The target is the YdaS antitoxin of the YdaST toxin-antitoxin system from Paracoccaceae.

Target sequence: MLKQSILHRMNQKELISIWGSAAALARALNKPEATVNHWFQRGSIPAKHDAAIIEAARRAGHVVTPEDLFKLRQEMARRMERAA

Starting nanobody, numbered sequentially along the chain: QVQLVESGGGLVQAGGSLRLSCAASGRTFSTYSMGWFRQAQGKEREFVATISSIGGRTYYTNSVKGRFTISRDDATNTVYLQMNSLKPEDTAIYYCAAIRSFGRSAALRAEYYQYWGQGTQVTVSS

Co-folded model of the target and the binder:
Amino acid sequence: MLKQSILHRMNQKELISIWGSAAALARALNKPEATVNHWFQRGSIPAKHDAAIIEAARRAGHVVTPEDLFKLRQEMARRMERAA
Amino acid sequence: QVQLVESGGGLVQAGGSLRLSCAASGRTFSTYSMGWFRQAQGKEREFVATISSIGGRTYYTNSVKGRFTISRDDATNTVYLQMNSLKPEDTAIYYCAAIRSFGRSAALRAEYYQYWGQGTQVTVSS
Repeated sequence: MLKQSILHRMNQKELISIWGSAAALARALNKPEATVNHWFQRGSIPAKHDAAIIEAARRAGHVVTPEDLFKLRQEMARRMERAA
Repeated sequence: QVQLVESGGGLVQAGGSLRLSCAASGRTFSTYSMGWFRQAQGKEREFVATISSIGGRTYYTNSVKGRFTISRDDATNTVYLQMNSLKPEDTAIYYCAAIRSFGRSAALRAEYYQYWGQGTQVTVSS
């Protein structure tokens, strides 16, 4: 609770949870699972996929905005810097 | 899939208090963030307050901070807006709304909300 409240930053696990798994997200996007796994392994989702991700989320009953995805990329980049 | 019904509106003197209620139906109420919006005559619907689905974190538009309190009771599927120190400019139709959003930004913007009540009138006389 406190951790979620203070560090309420979007992360890739929260995004994936909309569909339950990276495999399910890949199916929702009609893309190979390996492609989606690569995004999360590299810590980078190419911005060209934003519209597809937003629409896939809408079909799953969730709202994702372009601002959400921009902030997610910033958080993913910050984690890569810390891990280095 | 979620139905929302507001109640508790009415006429009140400036400086007074009013408590709005929003009854929700649906099996997954606890998974929605809930918001209150208001629309004064001749104006666009504006954000008032939101409460998150988990953790109960709240956000308010600046003009109501310290005066209004949003709360939720997942056991009764109800959302409340306690409005204190009411001013004539608080006069509006108040709407309850529900959203399942990934981030907070959508929860502050009416165009992203998925379900809406029909509204309840609040009138604050000077």

All structures and binding outcomes described here were computed, and none was measured in an assay.

## Variant 1: position 56

The CDR2 swap p.Gly56Ser left predicted binding essentially unchanged. Neither glycine nor serine made a steady contact with the target, so the added hydroxyl had no evident partner. The starting sequence remained the working design.

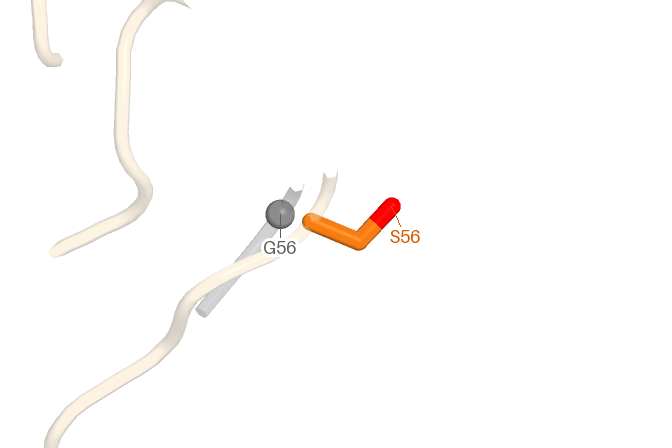
p.Gly56Ser, with the old side chain gray and the new one orange; target residues, blue in close-ups, are too distant to be drawn here. The close-ups each come from a single predicted structure, whose polar contacts are dashed; only those that persist from model to model count as bonds in the text.

## Variant 2: positions 101 and 104

With p.Ser101Ala + p.Arg104Leu, both in CDR3, predicted binding was improved. Residue 101 only grazed target Val63 before and after, while residue 104 traded a marginal contact with target His8 for one with Asp68. Nearby, binder Ser105 gained packing against target Glu67, and binder Ala106 against Val63. The loop may have settled more closely, though neither swap could be credited alone. This became the working design.

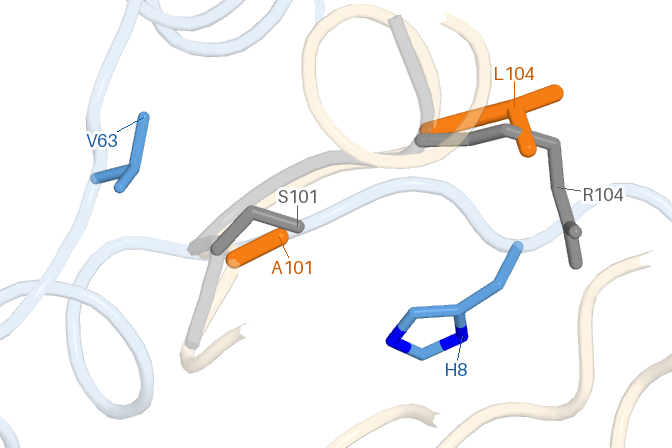
p.Ser101Ala + p.Arg104Leu, shown with target His8 and Val63.

## Variant 3: position 105

Predicted binding was reduced by p.Ser105Asn in CDR3. Serine had hydrogen-bonded to target Thr65 and Asp68 and packed against Glu67, whereas asparagine kept only a hydrogen bond to Glu67. In this version of the loop, the longer amide apparently could not take over the hydroxyl's partners. The swap was dropped.

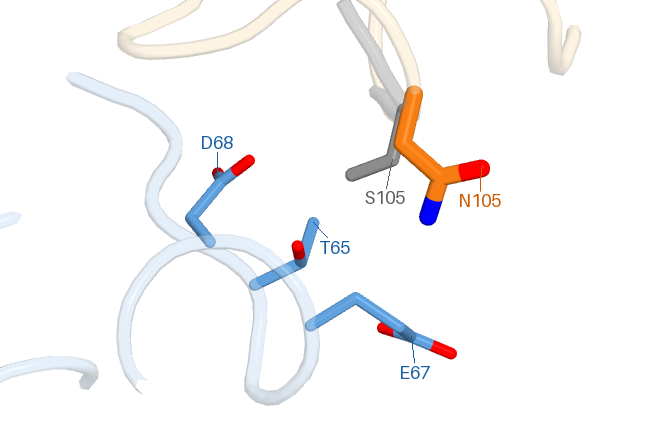
p.Ser105Asn beside target Thr65, Glu67 and Asp68.

## Variant 4: positions 59 and 112

Combining p.Tyr59Arg + p.Tyr112Leu, in CDR2 and CDR3 respectively, reduced predicted binding. Arginine lost the tyrosine's packing on target Ser5. Leucine still touched target Val63 but, lacking the ring's reach, missed Thr65. Binder Ser105 also lost its hydrogen bond to target Asp68, although binder Arg100 gained contact with Gly61. Either swap could have been responsible, and both tyrosines were kept.

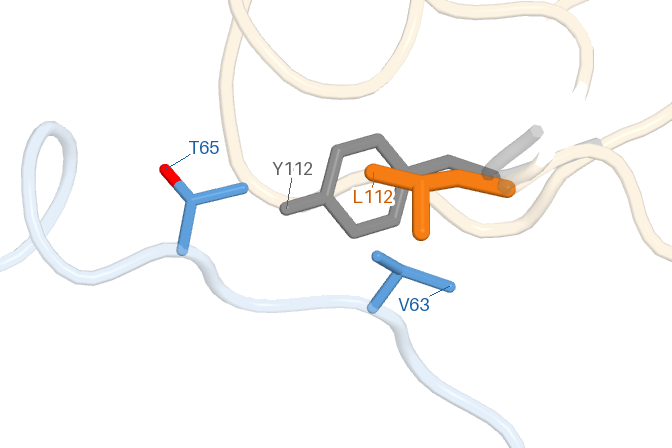
p.Tyr112Leu with target Val63 and Thr65.

## Variant 5: positions 59 and 105

For p.Tyr59Lys + p.Ser105Leu, predicted binding was greatly reduced. Lysine scarcely reached target Ser5. Leucine, whose side chain cannot hydrogen-bond, gave up serine's contacts with target Thr65, Glu67 and Asp68 and merely brushed Lys71, while binder Ala106 came away from Val63. A hydrocarbon plausibly suited this acidic patch poorly, but the loss of Tyr59 may also have contributed. The pair was discarded.

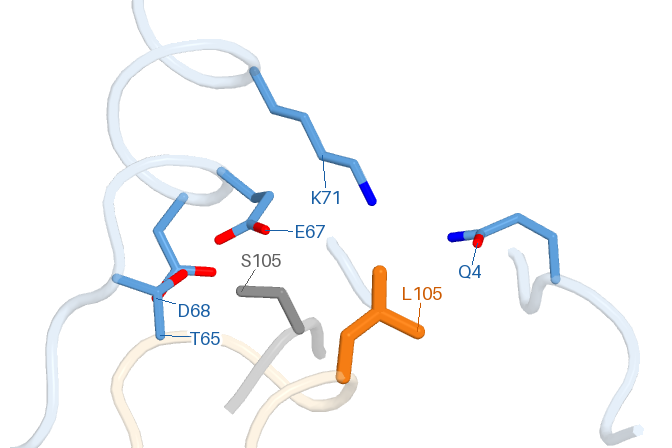
p.Ser105Leu with target Gln4, Thr65, Glu67, Asp68 and Lys71.

## Variant 6: positions 57 and 103

The pair p.Arg57Val + p.Gly103Pro, in CDR2 and CDR3, sharply reduced predicted binding. Arg57 had packed on target His8, and Gly103 had lain at the fringe of Met10 and Asp68. The variant could not be placed reliably on the target. Valine may have been too short, or proline may have forbidden a backbone shape that glycine allowed. Neither was retained.

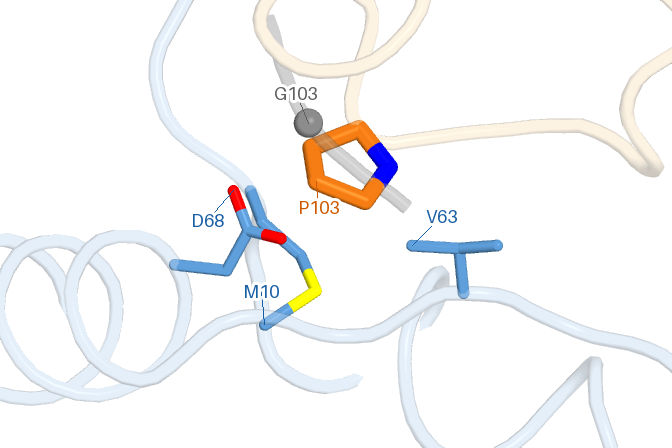
p.Gly103Pro near target Met10, Val63 and Asp68.

## Variant 7: positions 106 and 112

Predicted binding was strongly reduced with p.Ala106Leu + p.Tyr112His, both in CDR3. The two original residues had packed on target Val63, and the tyrosine also on Thr65. No dependable bound arrangement emerged, so crowding by leucine and poorer coverage by the smaller, more polar histidine remained only possibilities. The working design stood.

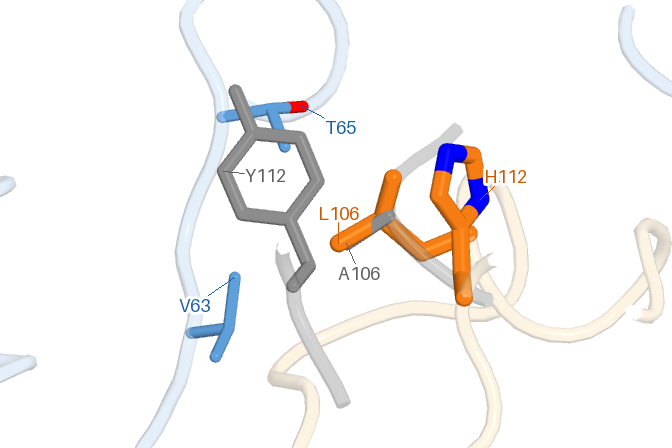
p.Ala106Leu + p.Tyr112His around target Val63 and Thr65.

## Variant 8: positions 100 and 106

The CDR3 swaps p.Arg100Ala + p.Ala106Met reduced predicted binding by a wide margin. Arg100 had packed on target His62 and made a backbone-to-backbone hydrogen bond with Val63, the residue against which Ala106 rested. The variant's placement was uncertain. It removed a long side chain at one contact and added bulk at another, and either might have unseated the loop. Both swaps were dropped.

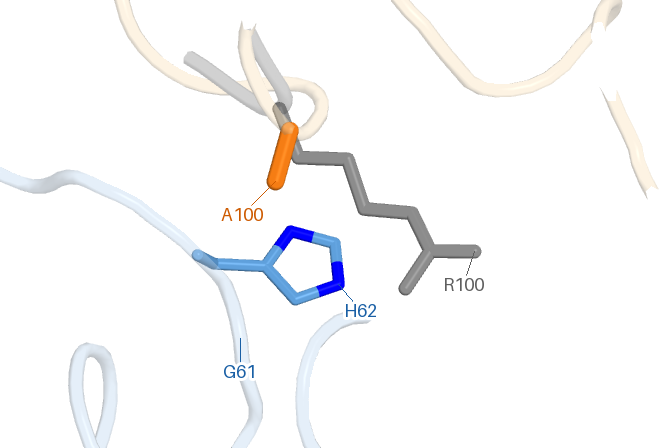
p.Arg100Ala, laid onto the earlier design's pose, with target Gly61 and His62.

## Variant 9: positions 101 and 105

With p.Ala101Ser + p.Ser105Asn, predicted binding was improved. The restored Ser101 packed on target Val63, which alanine had only skimmed. Asn105 kept the hydrogen bonds to target Thr65 and Asp68 and the packing on Glu67. Binder Phe102 shifted, leaving target Leu15 and Val64 and losing its backbone bond to Val63, but gaining Ile18 and His62. Binder Leu104 reached target Leu7.

Variant 3 had carried the same asparagine alongside Ala101, so the value of Asn105 appeared to depend on residue 101, perhaps through the seating of the loop. Both swaps entered the working design.

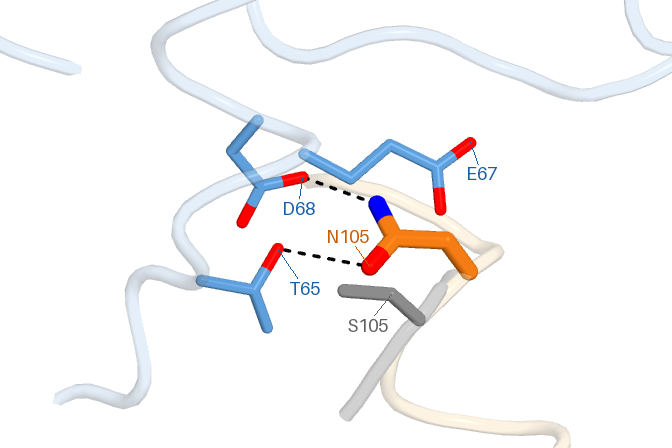
p.Ser105Asn with target Thr65, Glu67 and Asp68.

## Variant 10: positions 99 and 100

Introducing p.Ile99Leu + p.Arg100Trp into CDR3 greatly reduced predicted binding. Leucine packed on target Val63 as isoleucine had. Tryptophan preserved arginine's contacts, adding packing on target Gly61 and a hydrogen bond from its backbone to His62. Binder Tyr60 also gained a backbone hydrogen bond to target Gln4. These contacts did not explain the decline, and the pair was set aside.

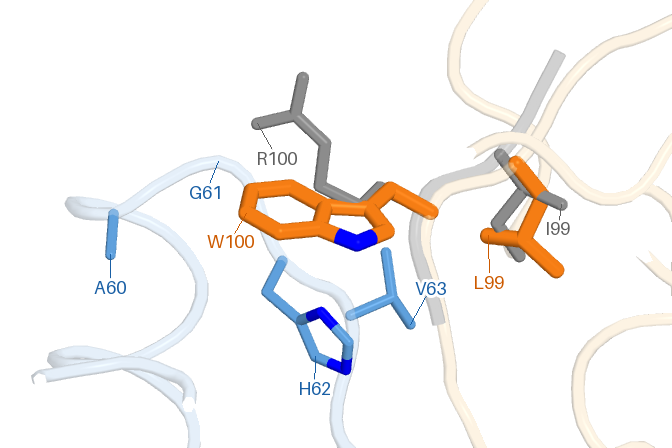
p.Ile99Leu + p.Arg100Trp beside target Ala60, Gly61, His62 and Val63.

## Variant 11: position 104

The single CDR3 swap p.Leu104Thr improved predicted binding. Leucine had packed on target Leu7 and shared a backbone hydrogen bond with His8. Threonine kept both and added a side-chain hydrogen bond to the His8 backbone. Its methyl and hydroxyl groups seemed well matched to a loop offering both a nonpolar side chain and exposed peptide groups. In the binder framework, Tyr60 gained a backbone hydrogen bond to target Gln4, and Lys65 packed on that same residue. Thr104 joined the working design.

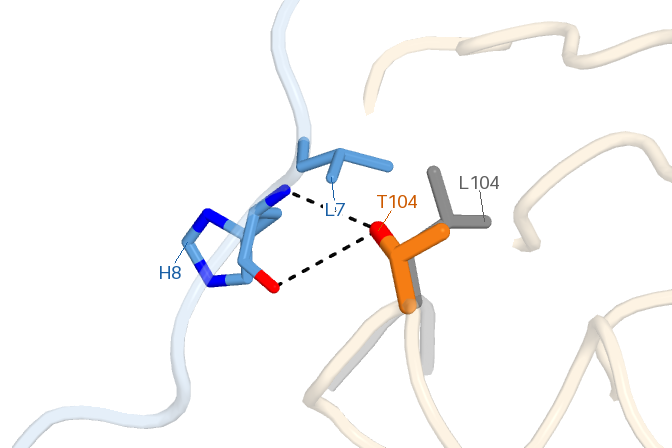
p.Leu104Thr against target Leu7 and His8.

## Variant 12: positions 59 and 112

Predicted binding was heavily reduced by p.Tyr59Arg + p.Tyr112Ile. By now Tyr59 lay along target Ser5, Ile6 and Leu7 and hydrogen-bonded to the Ile6 backbone, while Tyr112 covered Val63 and Thr65. The variant gave no trustworthy complex. Removing rings from two separate patches may have cost too much packing, though the effects could not be separated. Both tyrosines stayed.

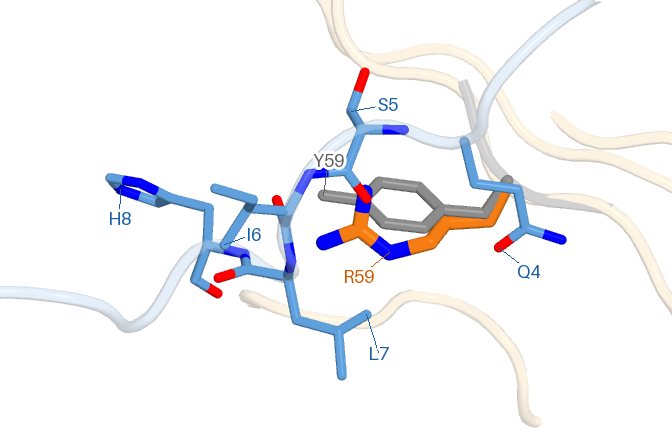
p.Tyr59Arg, laid onto the earlier design's pose, along target Gln4 to His8.

## Variant 13: position 100

On its own, p.Arg100Trp greatly reduced predicted binding. Tryptophan kept the packing on target His62 and the backbone bond to Val63, and again reached Gly61. Binder Ser101 even gained a hydrogen bond to the Val63 backbone. The contacts offered no explanation, although the lost positive charge or the rigid bulk might have mattered. This swap alone could therefore have accounted for variant 10, and Arg100 was kept.

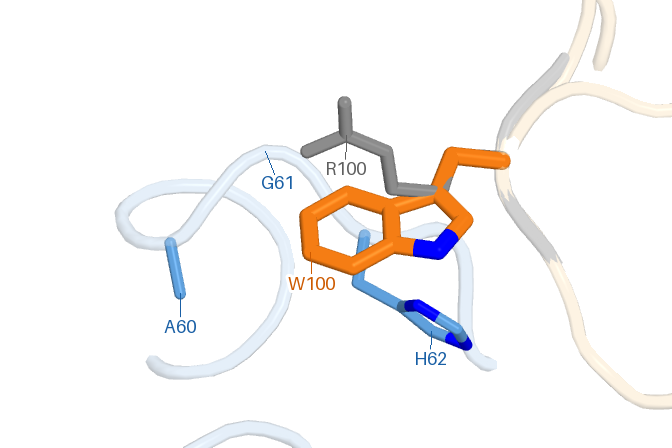
p.Arg100Trp next to target Ala60, Gly61 and His62.

## Variant 14: positions 100 and 112

Under p.Arg100Ser + p.Tyr112Ser, predicted binding was markedly reduced. The arginine had rested on target His62 and the tyrosine on Val63 and Thr65. No reliable binding position was found for the variant, possibly because two serines were too small to cover this stretch. The working design did not change.

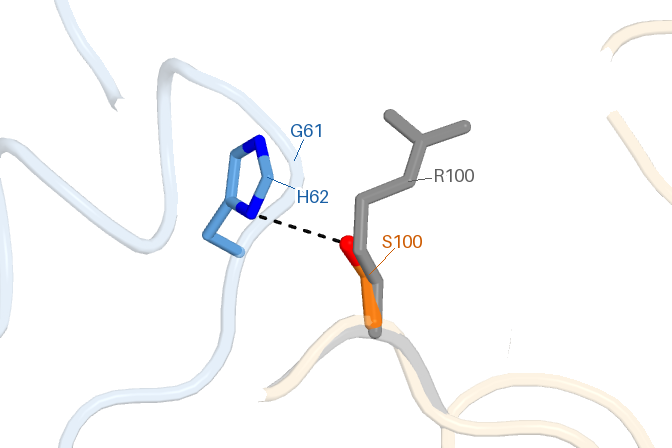
p.Arg100Ser with target Gly61 and His62.

## Variant 15: position 59

Predicted binding was about the same after p.Tyr59Ile in CDR2. Isoleucine only brushed target Ile6 and Leu7, giving up tyrosine's packing and its hydrogen bond to the Ile6 backbone. Binder Thr58 and Tyr60 also lost backbone bonds to target Ser5 and Gln4. That these losses cost so little suggested that the ring was dispensable here, and cautioned against blaming its removal for the earlier paired results. With no gain, Tyr59 remained.

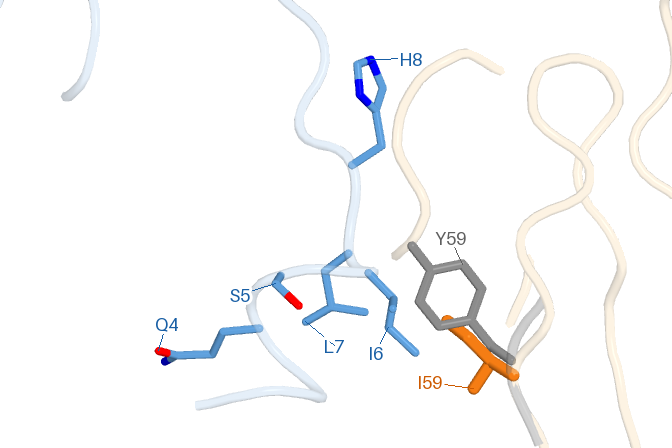
p.Tyr59Ile along target Gln4, Ser5, Ile6, Leu7 and His8.

## Variant 16: position 58

The CDR2 swap p.Thr58Trp left predicted binding effectively unchanged. Tryptophan retained threonine's backbone hydrogen bonds to target Ser5, packed on Gln4 and hydrogen-bonded to the Lys3 backbone. Backbone bonding can tolerate different side chains, and the additional contacts near the target's N-terminus apparently added little. Thr58 was kept.

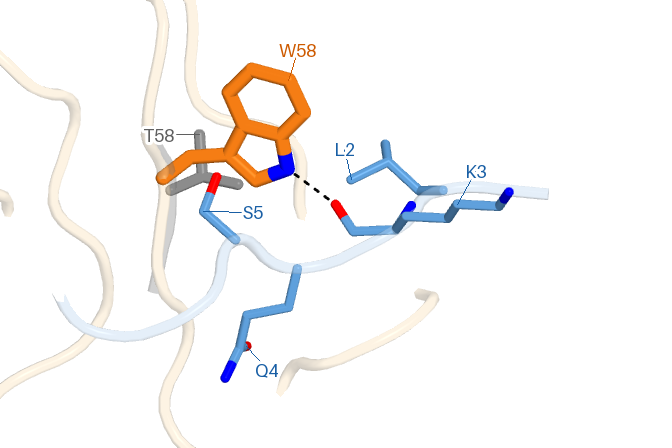
p.Thr58Trp beside target Leu2, Lys3, Gln4 and Ser5.

## Variant 17: position 100

With p.Arg100Lys, predicted binding was virtually unchanged. Lysine reproduced both the packing on target His62 and the backbone bond to Val63. Set against tryptophan, this suggested a preference for a long, flexible, positively charged side chain, with no particular need for arginine's guanidinium group. The working design retained Arg100.

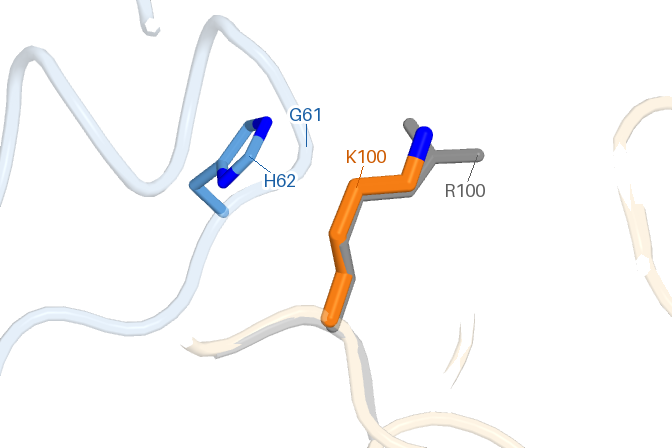
p.Arg100Lys with target Gly61 and His62.

## Variant 18: positions 57 and 112

The combination p.Arg57His + p.Tyr112Asn reduced predicted binding. Histidine lost arginine's packing on target Ser5 and His8, and asparagine touched Val63 but no longer Thr65. Binder Thr58 and Tyr60 each lost a backbone bond, to target Ser5 and Gln4 respectively, while binder Asn105 exchanged its hydrogen bond to Thr65 for one to Glu67. The shorter side chains seemed to loosen both patches, with neither swap singled out. They were not adopted.

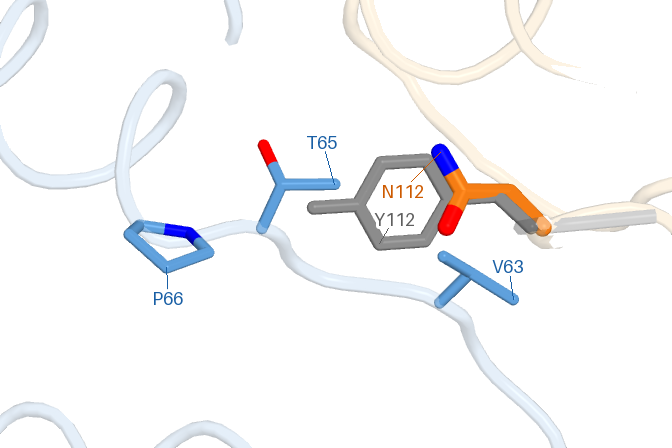
p.Tyr112Asn with target Val63, Thr65 and Pro66.

## What the predictions favor

The best design was variant 11, which differed from the start by p.Arg104Thr + p.Ser105Asn. Its predicted binding was greatly improved over the starting nanobody, and its interface was modelled with confidence.

Final sequence: QVQLVESGGGLVQAGGSLRLSCAASGRTFSTYSMGWFRQAQGKEREFVATISSIGGRTYYTNSVKGRFTISRDDATNTVYLQMNSLKPEDTAIYYCAAIRSFGTNAALRAEYYQYWGQGTQVTVSS

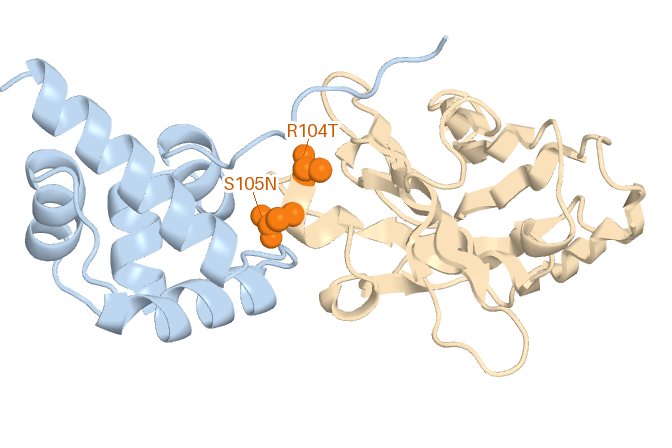
The whole final complex, with the target pale blue, the binder pale orange and the side chains that differ from the start as orange spheres.

CDR3 carried much of the modelled interface. Binder Ile99, Ser101, Tyr112 and Gln114 gathered around target Val63, with Gln114 also bonding to the Gly61 backbone. The aromatic Phe102, never swapped, packed on target Met10, Glu14, Ile18 and His62. The predictions favored arginine or lysine at binder position 100 beside target His62, and threonine at 104 to pack on target Leu7 while bonding to the His8 backbone. At 105 they favored a small hydrogen-bonding residue facing target Thr65, Glu67 and Asp68, with asparagine helpful only in the company of Ser101.

Binder residues 57 to 60 and Lys65 lined the target's N-terminal loop. This patch was more tolerant, accepting tryptophan at 58 or isoleucine at 59 without predicted gain.

The clearest thing to avoid was tryptophan at 100, despite its extra contacts. Evidence from paired swaps alone also argued against replacing Tyr112 or Arg57, shortening residue 100, enlarging Ala106, or introducing proline at 103, leucine at 105 or a positive charge at 59.